Q: The target is peptide deformylase from Ditrysia: MGVTRRFLNWYGRLGPSHGKTSPPYEHVVQVGDPTLRKVSEVVPVDRIKSNDVQNVIKKLQYVLNKYGSVGMSAPQIGVNMRIFVMQHTPKQISYNSKEIIKSRGLSAVPFTVFINPKLKVIDYIKVVHTEGCESIQGYLADVPRYREVEVTGYNSEGESTSRIFKDWAARIAQHEIDHLDGKLYIDIMDRKTFTCTCWEEVNLSKGKLVIPFHPE

The starting nanobody, numbered sequentially along its chain, is: QVQLVESGGGLVQAGGSLRLSCAASGFTSGIQAMAWFRRAPGKEREFVAAILTYRGITYYADSVKGRFTISRDHAKNTVSLQMNSLRPEDTAVYYCAATSRFSSFIPNENIFAYWGQGTRVTVSA

Predicted structure:
């Protein structure tokens, strides 16, 4: 087949103006990406210390910190592995009043890695709070979650680990484990509470508003 | 070009009041939150108050609760901080901050991508 104008146009679209990008991403994927709806694959325990898995953990931590988030799962950076991370620092918590810290049960969680996590519900009382997701940018909704859960799995060293999370930390863990099962908060939210956080500005701008998917 | 410009700083006696204002310009993105932070000499920058676009929810540091009021004018893209019952320990450079993203269950400092240059507030004994 000879070279034509169509081939040259196709080659130009693949040219140096666009760098190659592949998972693990340094950005968060958005709802509609098929990876968010897949059930994540179990990581063989003897592969946890491999360069590939350790690189995914490093990228998860990088993206978590870059976005200022408190939880991040491997599907959100385009990786089909059963890995999530969470972190809620004392500085982040300090932005809240003492009343909110107590009522929502905010407690510090150091940077924590879970590989092949399994969730066991300890307290089946559901508490409703507002959630957002970096993969559903610009929206929030009220979401019921269990008040206390146990998460078992492996840490980044390949060691068995078990943690009991209460209140807000339990909410974070449930949110992130759902990602590994191809679930999003919109699957269980109170649908009438689903809200564009900037709906007033949409009207003031006559619909000419953008929602950025990346910090900066 | 996104800009945040603070105004309203100055010298005031203890017990007095000041109103800070911050004008946001150049945003084509929806502003999800605006906040005030402050830095006293020799100290780290600390949170003062925030207002979310979502339901107008407000947050205050314990040290200012009941004395400061944050408000926002969505049409003008301005945020204001009414500071009453000022104390010498409120002396600081006050910074306006904003973000076009809201991704965490609870806002935190790391989400604010845009910062003003600050306005100085001095509270004399």
């Amino acid at each position: 087949m000879g070279v034509t104008r169509r081939f040259l146009n196709w080659y130009g679209r693949l040219g140096p103006s666009h760098g190659k990008t592949s998972p693990p991403y340094e950005h968060v994927v958005q709802v509609g990406d098929p990876t968010l709806r897949k059930v994540s694959e179990v990581v063989p325990v003897d592969r946890i210390k491999s360069n590939d898995v350790q690189n995914v953990i490093k990228k998860l931590q990088y993206v978590l910190n870059k976005y200022g988030s408190v939880g991040m799962s491997a599907p959100q950076i385009g990786v089909n592995m059963r890995i999530f991370v969470m972190q809620h620092t004392p500085k982040q918590i300090s932005y809240n009043s003492k009343e909110i810290i107590k009522s929502r049960g905010l407690s510090a969680v150091p940077f924590t890695v879970f590989i092949n996590p399994k969730l066991k519900v300890i307290d089946y009382i559901k508490v409703v709070h507002t959630e957002g997701c970096e993969s559903i940018q610009g929206y929030l909704a009220d979401v019921p979650r269990y008040r206390e859960v146990e998460v078992t799995g492996y840490n980044s060293e390949g060691e068995s680990t078990s943690r009991i999370f209460k209140d807000w930390a339990a909410r974070i863990a449930q949110h992130e484990i759902d990602h590994l099962d191809g679930k999003l908060y919109i699957d269980i939210m109170d649908r009438k509470t689903f809200t564009c956080t900037c709906w007033e500005e949409v009207n003031l701008s006559k619909g000419k508003l953008v929602i950025p998917f990346h910090p900066e | 070009q996104v800009q945040l410009v603070e105004s309203g700083g100055g010298l005031v006696q203890a017990g007095g009041s000041l109103r800070l204002s911050c004008a946001a310009s150049g945003f084509t993105s929806g502003i999800q939150a605006m906040a005030w932070f402050r830095r006293a000499p020799g100290k780290e920058r600390e949170f003062v108050a925030a207002i979310l676009t979502y339901r107008g929810i407000t947050y205050y540091a314990d040290s200012v609760k009941g004395r400061f009021t944050i408000s926002r004018d969505h049409a003008k893209n301005t945020v204001s901080l009414q500071m009453n019952s000022l104390r010498p320990e409120d002396t600081a450079v006050y910074y306006c901050a904003a973000t076009s993203r809201f991704s965490s269950f609870i806002p935190n400092e790391n989400i604010f991508a845009y910062w003003g240059q600050g306005t100085r507030v001095t509270v004399s004994a």

A: Every structure and outcome here comes from computational prediction, not from measurement.

Q: What does Tyr54Met + Phe102Val + Tyr114Phe do to the binder?

A: It brings a predicted loss. Originally, binder Tyr54 and Phe102 both lie against target Leu140, so removing their rings may strip useful cover. The variant has no reliable placement to confirm this. The starting design stays the reference, the one each variant builds on.

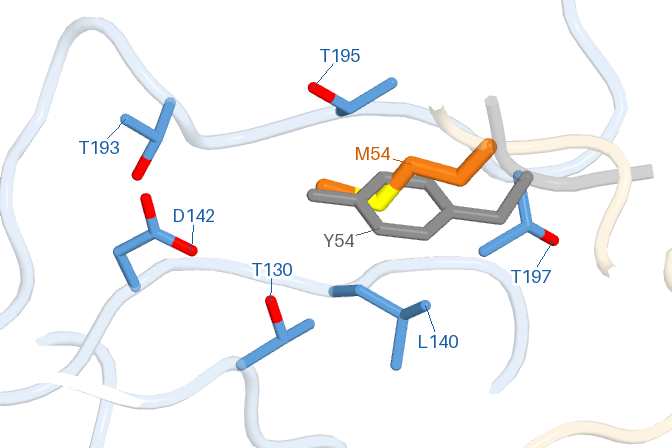
Tyr54Met near target Thr130, Leu140 and Thr197, with the old side chain gray, the new one orange and target residues blue. Here and below, any dashes link polar atoms that lie close in one sampled model; the text counts only contacts that most of the models share.

Q: And Pro107Tyr + Asn110Ser?

A: That comes out behind in the prediction. Both CDR3 positions only graze the target before and after, so the contacts don't explain it.

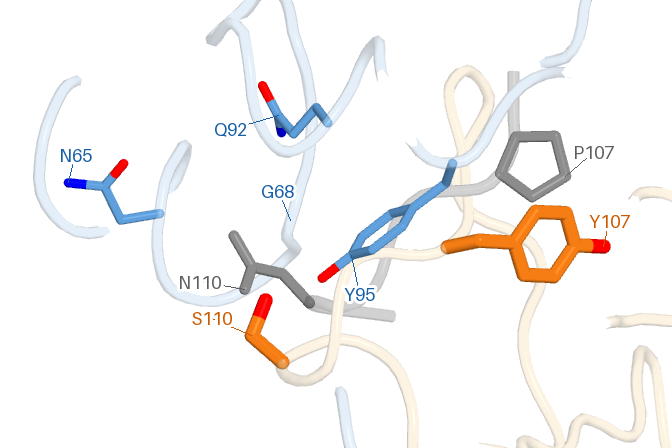
Pro107Tyr + Asn110Ser beside target Asn65, Gly68, Gln92 and Tyr95.

Q: How about Ser29Asn + Tyr54Gly + Ser100Thr?

A: It is a poorer predicted binder. Binder Gly54 makes backbone hydrogen bonds to target Thr197 and Trp199, but the ring covering target Thr130 and Leu140 is gone, as is binder His74's bond to target Glu201. The new contacts apparently don't compensate.

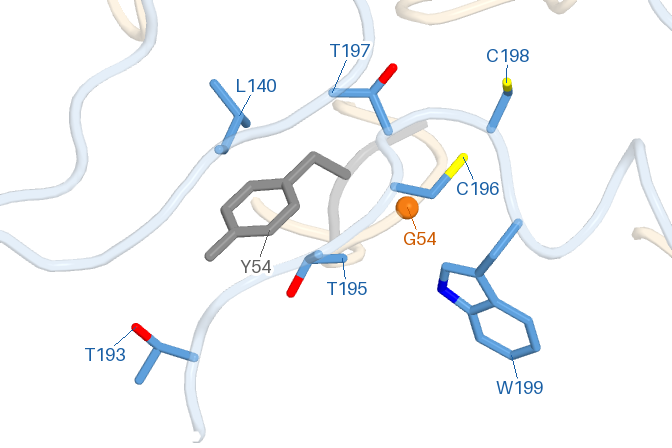
Tyr54Gly with target Leu140, Thr197 and Trp199.

Q: What happens with Phe102His + Ile106Val?

A: A predicted loss. Binder His102 still meets target Leu140, but hydrogen-bonds to Gly138 instead of Gln137, and the shorter Val106 loses target Leu106. Both replacements plausibly reduce hydrophobic contact.

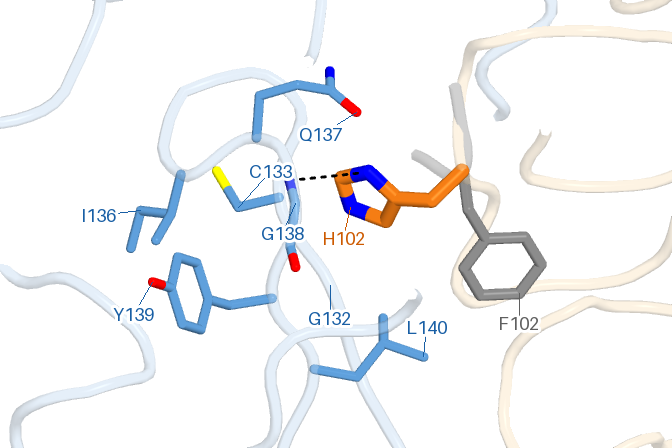
Phe102His with target Gln137, Gly138 and Leu140.

Q: And Thr53Asp + Tyr54Arg + Phe102Tyr?

A: This falls far behind in the prediction, with no dependable binding arrangement. New charges may suit the target's uncharged Leu140 and Thr197 patch poorly, though that is conjecture.

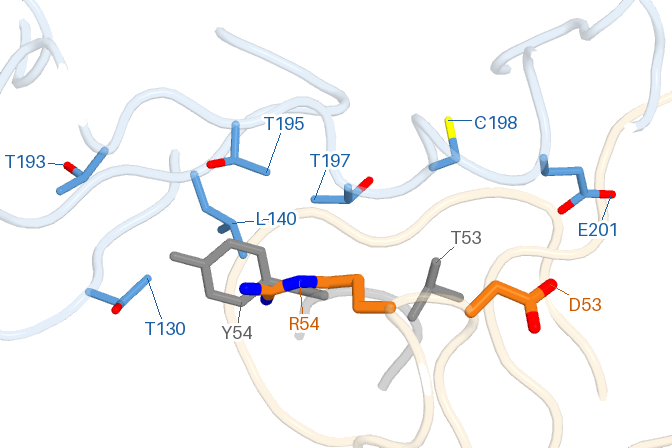
Thr53Asp + Tyr54Arg near target Leu140, Thr197 and Glu201.

Q: What about Arg101Tyr + Asn108Phe?

A: A predicted gain, making this the reference. Binder Arg101 had a salt bridge to target Glu134. Tyr101 instead hydrogen-bonds to target Glu134 and Gln137, keeps Tyr67, His214 and Pro215, and adds Phe213. A hydroxyl-bearing ring seems suited to this ring-rich, partly polar site. Binder Phe108 rests against target Tyr95 but loses asparagine's bond to Gly68. Neither replacement is tested alone.

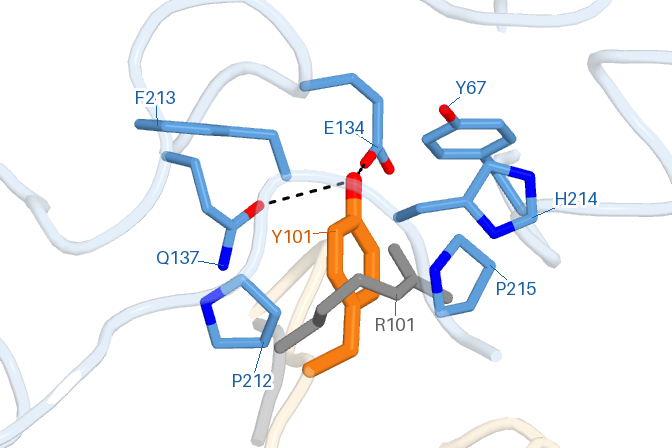
Arg101Tyr among target Tyr67, Glu134, Gln137 and Phe213.

Q: How does Ser29Trp + Phe105Arg + Asn110Ser fare?

A: It is a much poorer predicted binder. Binder Phe105 lay against target Thr130 and Trp168, whereas arginine finds no lasting partner, perhaps leaving its charge unsatisfied. Binder Trp29 gains contact with target Val210 and Pro212, and Ser110 bonds to target Asn65, without rescuing the variant.

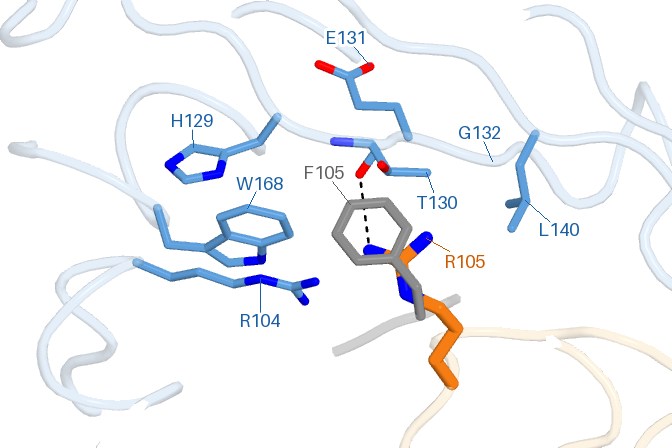
Phe105Arg near target Arg104, Thr130 and Trp168.

Q: And Gln32Thr + Ile111Ser?

A: The prediction puts it behind. Binder Thr32 loses glutamine's hydrogen bond to target Thr197, and Ser111 keeps only a faint touch on target Pro215. Both side chains may be too short.

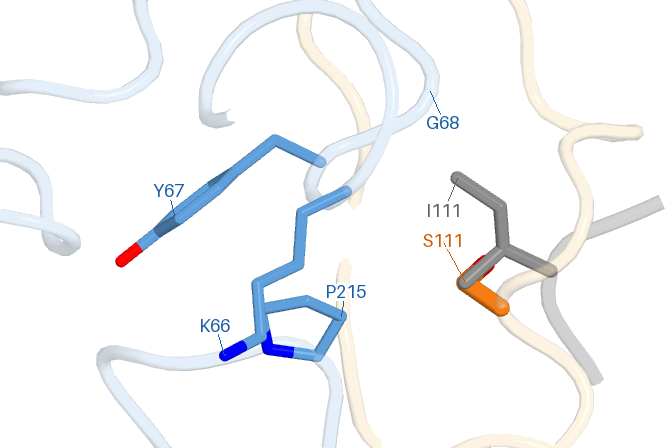
Ile111Ser with target Lys66, Tyr67 and Pro215.

Q: What comes of Ser100Arg + Pro107Tyr + Asn110Ser?

A: It comes out ahead in the prediction and becomes the reference. Where binder Pro107 met target Val70 and His88, Tyr107 lies against target Gln92 and Tyr95, hydrogen-bonding to the Gln92 backbone. Binder Ser110 gains a bond to target Lys66's backbone, and Arg100 keeps contact with target Pro212. The binder shifts, losing CDR1's backbone bonds to target Val210. The same replacements at 107 and 110 lost earlier, so their value seems to depend on their neighbours.

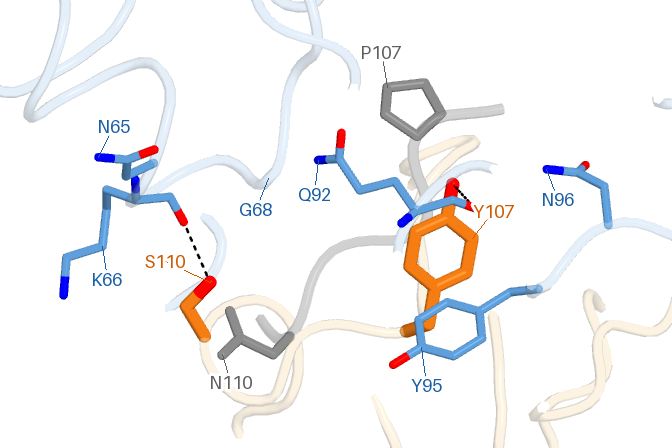
Pro107Tyr + Asn110Ser near target Lys66, Gln92 and Tyr95, with the old binder laid onto the new pose.

Q: And Tyr101Ser + Phe108Arg?

A: A large predicted loss, with no trustworthy placement. Serine probably cannot fill binder Tyr101's site, but Phe108's ring, which met target Gly68 and Gln92, disappears too.

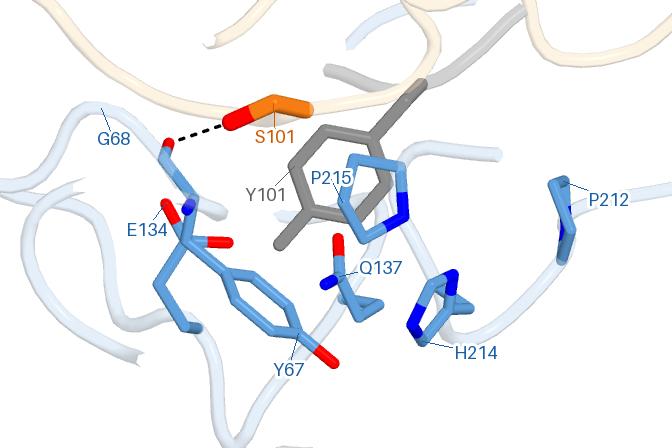
Tyr101Ser among target Tyr67, Glu134 and Gln137.

Q: What about Tyr101Arg + Phe105Asn?

A: It is a far poorer predicted binder. Binder Arg101 restores the salt bridge to target Glu134 but loses Gln137 and Phe213, suggesting that charge pairing cannot replace the ring's fit. Binder position 105 also trades contact with target Val70 for a bond to Gly68's backbone.

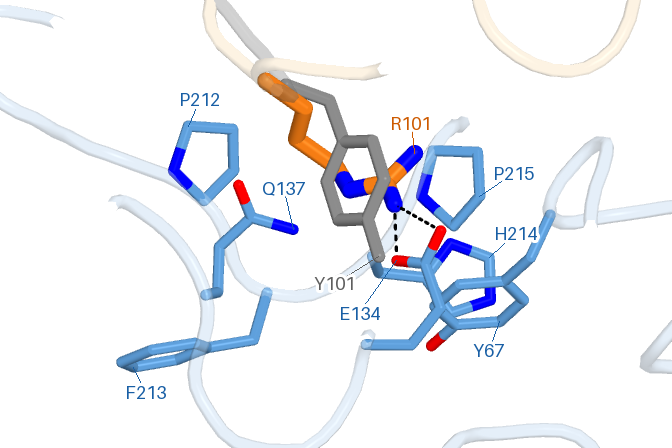
Tyr101Arg with target Glu134, Gln137 and Phe213.

Q: How does Tyr107Pro + Ser110Lys + Ala113Gly do?

A: It trails in the prediction. The binder loses its ring against target Tyr95 and its bonds to the target's Gln92 and Lys66 backbones. Proline has no hydrogen-bond donor, and lysine may be unwelcome beside target Lys66.

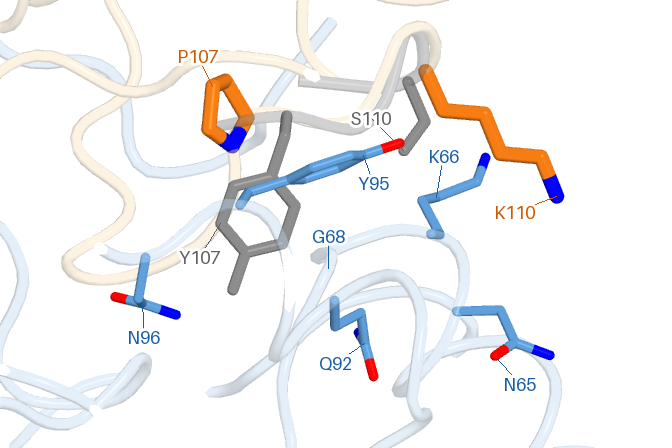
Tyr107Pro + Ser110Lys near target Lys66, Gln92 and Tyr95.

Q: And Ser29Phe + Phe108Gln + Ile111Lys?

A: The predicted loss is large. Binder Lys111 bonds to the backbones of target Asn65 and Lys66, but gives up isoleucine's hydrophobic fit against Tyr67 and Pro215. Binder positions 29 and 110 also lose hydrogen bonds, and 108 its ring, so the cause may be shared.

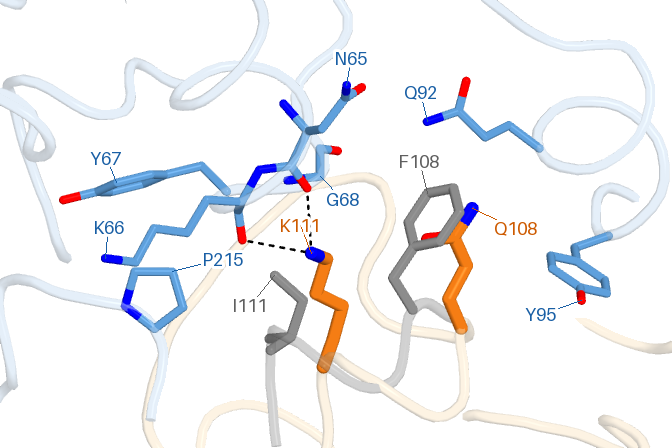
Phe108Gln + Ile111Lys near target Lys66, Tyr67, Tyr95 and Pro215.

Q: What does Ser110Asp + Ile111Leu give?

A: A predicted loss. Binder Leu111 keeps isoleucine's partners, while Asp110 loses the bond to target Lys66's backbone. A likely reason is that aspartate cannot donate a hydrogen bond to a carbonyl as serine can.

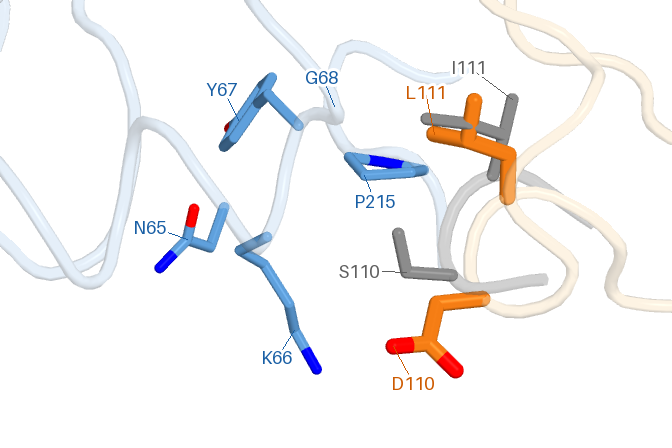
Ser110Asp + Ile111Leu beside target Lys66, Tyr67 and Pro215.

Q: And Tyr101Arg + Ala113Gly?

A: That lands far behind in the prediction. Binder Arg101 again lacks target Gln137 and Phe213, and binder Ile111 loses target Tyr67 and Pro215. Position 113 only brushes the target either way, which points toward the missing tyrosine without proving it responsible.

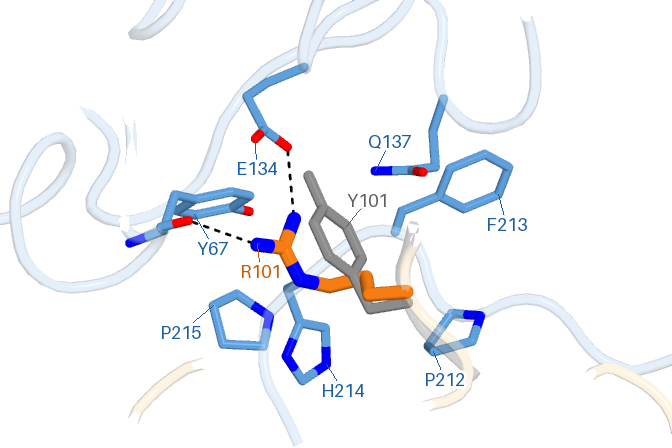
Tyr101Arg among target Tyr67, Glu134 and Pro215.

Q: How about Gly30Asn + Arg100Tyr + Ile111Leu?

A: It is a poorer predicted binder. Binder Asn30 exchanges a backbone bond to target Glu201 for contacts with Leu209 and Val210, while the other positions keep their partners. The contacts offer no clear cause.

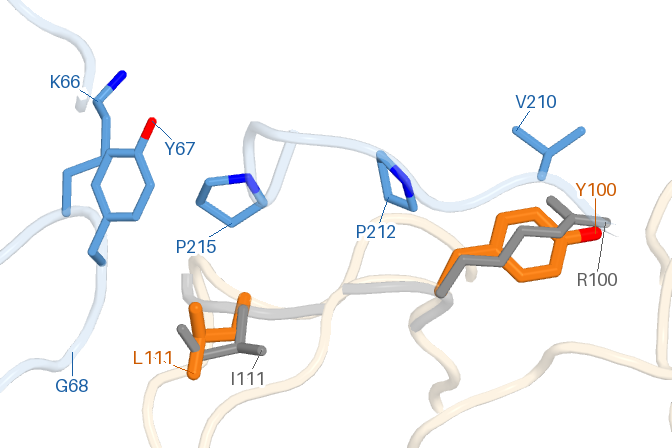
Arg100Tyr + Ile111Leu near target Tyr67, Pro212 and Pro215.

Q: And Thr53Asn + Ser104Trp + Phe105Asn?

A: A predicted gain, and the new reference. Binder Ser104 had no stable contact, whereas Trp104 covers target Thr130 and Leu140, plausibly burying nonpolar surface. Binder Asn105 swaps target Val70 for a bond to Gly68's backbone, and Asn53 only skims target Glu201. The credit belongs to the combination.

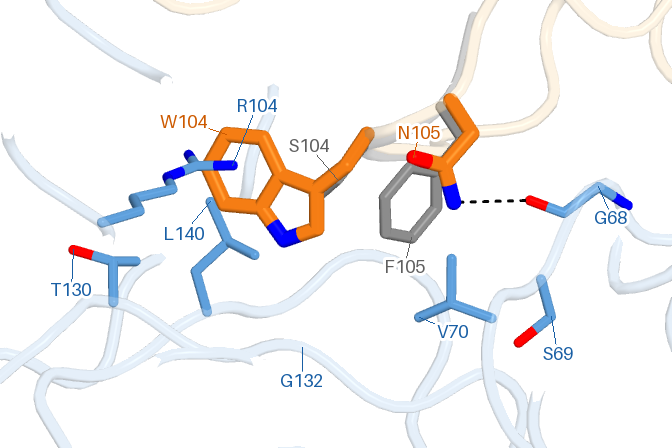
Ser104Trp + Phe105Asn with target Gly68, Val70, Thr130 and Leu140.

Q: Which design is best overall?

A: This reference, a far better predicted binder than the start. It carries Thr53Asn + Ser100Arg + Arg101Tyr + Ser104Trp + Phe105Asn + Pro107Tyr + Asn108Phe + Asn110Ser: QVQLVESGGGLVQAGGSLRLSCAASGFTSGIQAMAWFRRAPGKEREFVAAILNYRGITYYADSVKGRFTISRDHAKNTVSLQMNSLRPEDTAVYYCAATRYFSWNIYFESIFAYWGQGTRVTVSA

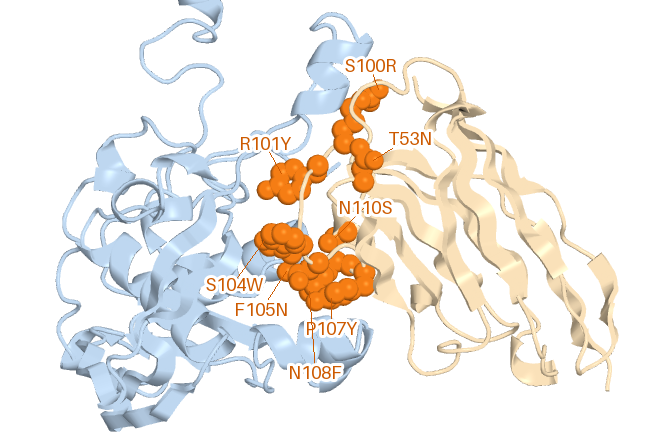
The final complex, with the target pale blue, the binder pale orange and side chains differing from the start as orange spheres.

Q: What does this target want from a binder?

A: The predictions favor an aromatic-rich CDR3. Binder Tyr101 sits among target Tyr67 and Pro212 to Pro215 while hydrogen-bonding to Glu134 and Gln137. Binder Tyr54, Phe102 and Trp104 cover target Leu140, and binder Tyr107 and Phe108 meet the surface around target Gln92. They also favor small, neutral donors at binder 105 and 110 for the target backbone from Asn65 to Gly68, and hydrophobic Ile111 against target Tyr67 and Pro215.

They disfavor variants that remove the ring at binder 54 or 101, replace Phe102, or put charges at 105, 110 or 111. Since the replacements come in groups, each single-position preference remains an inference.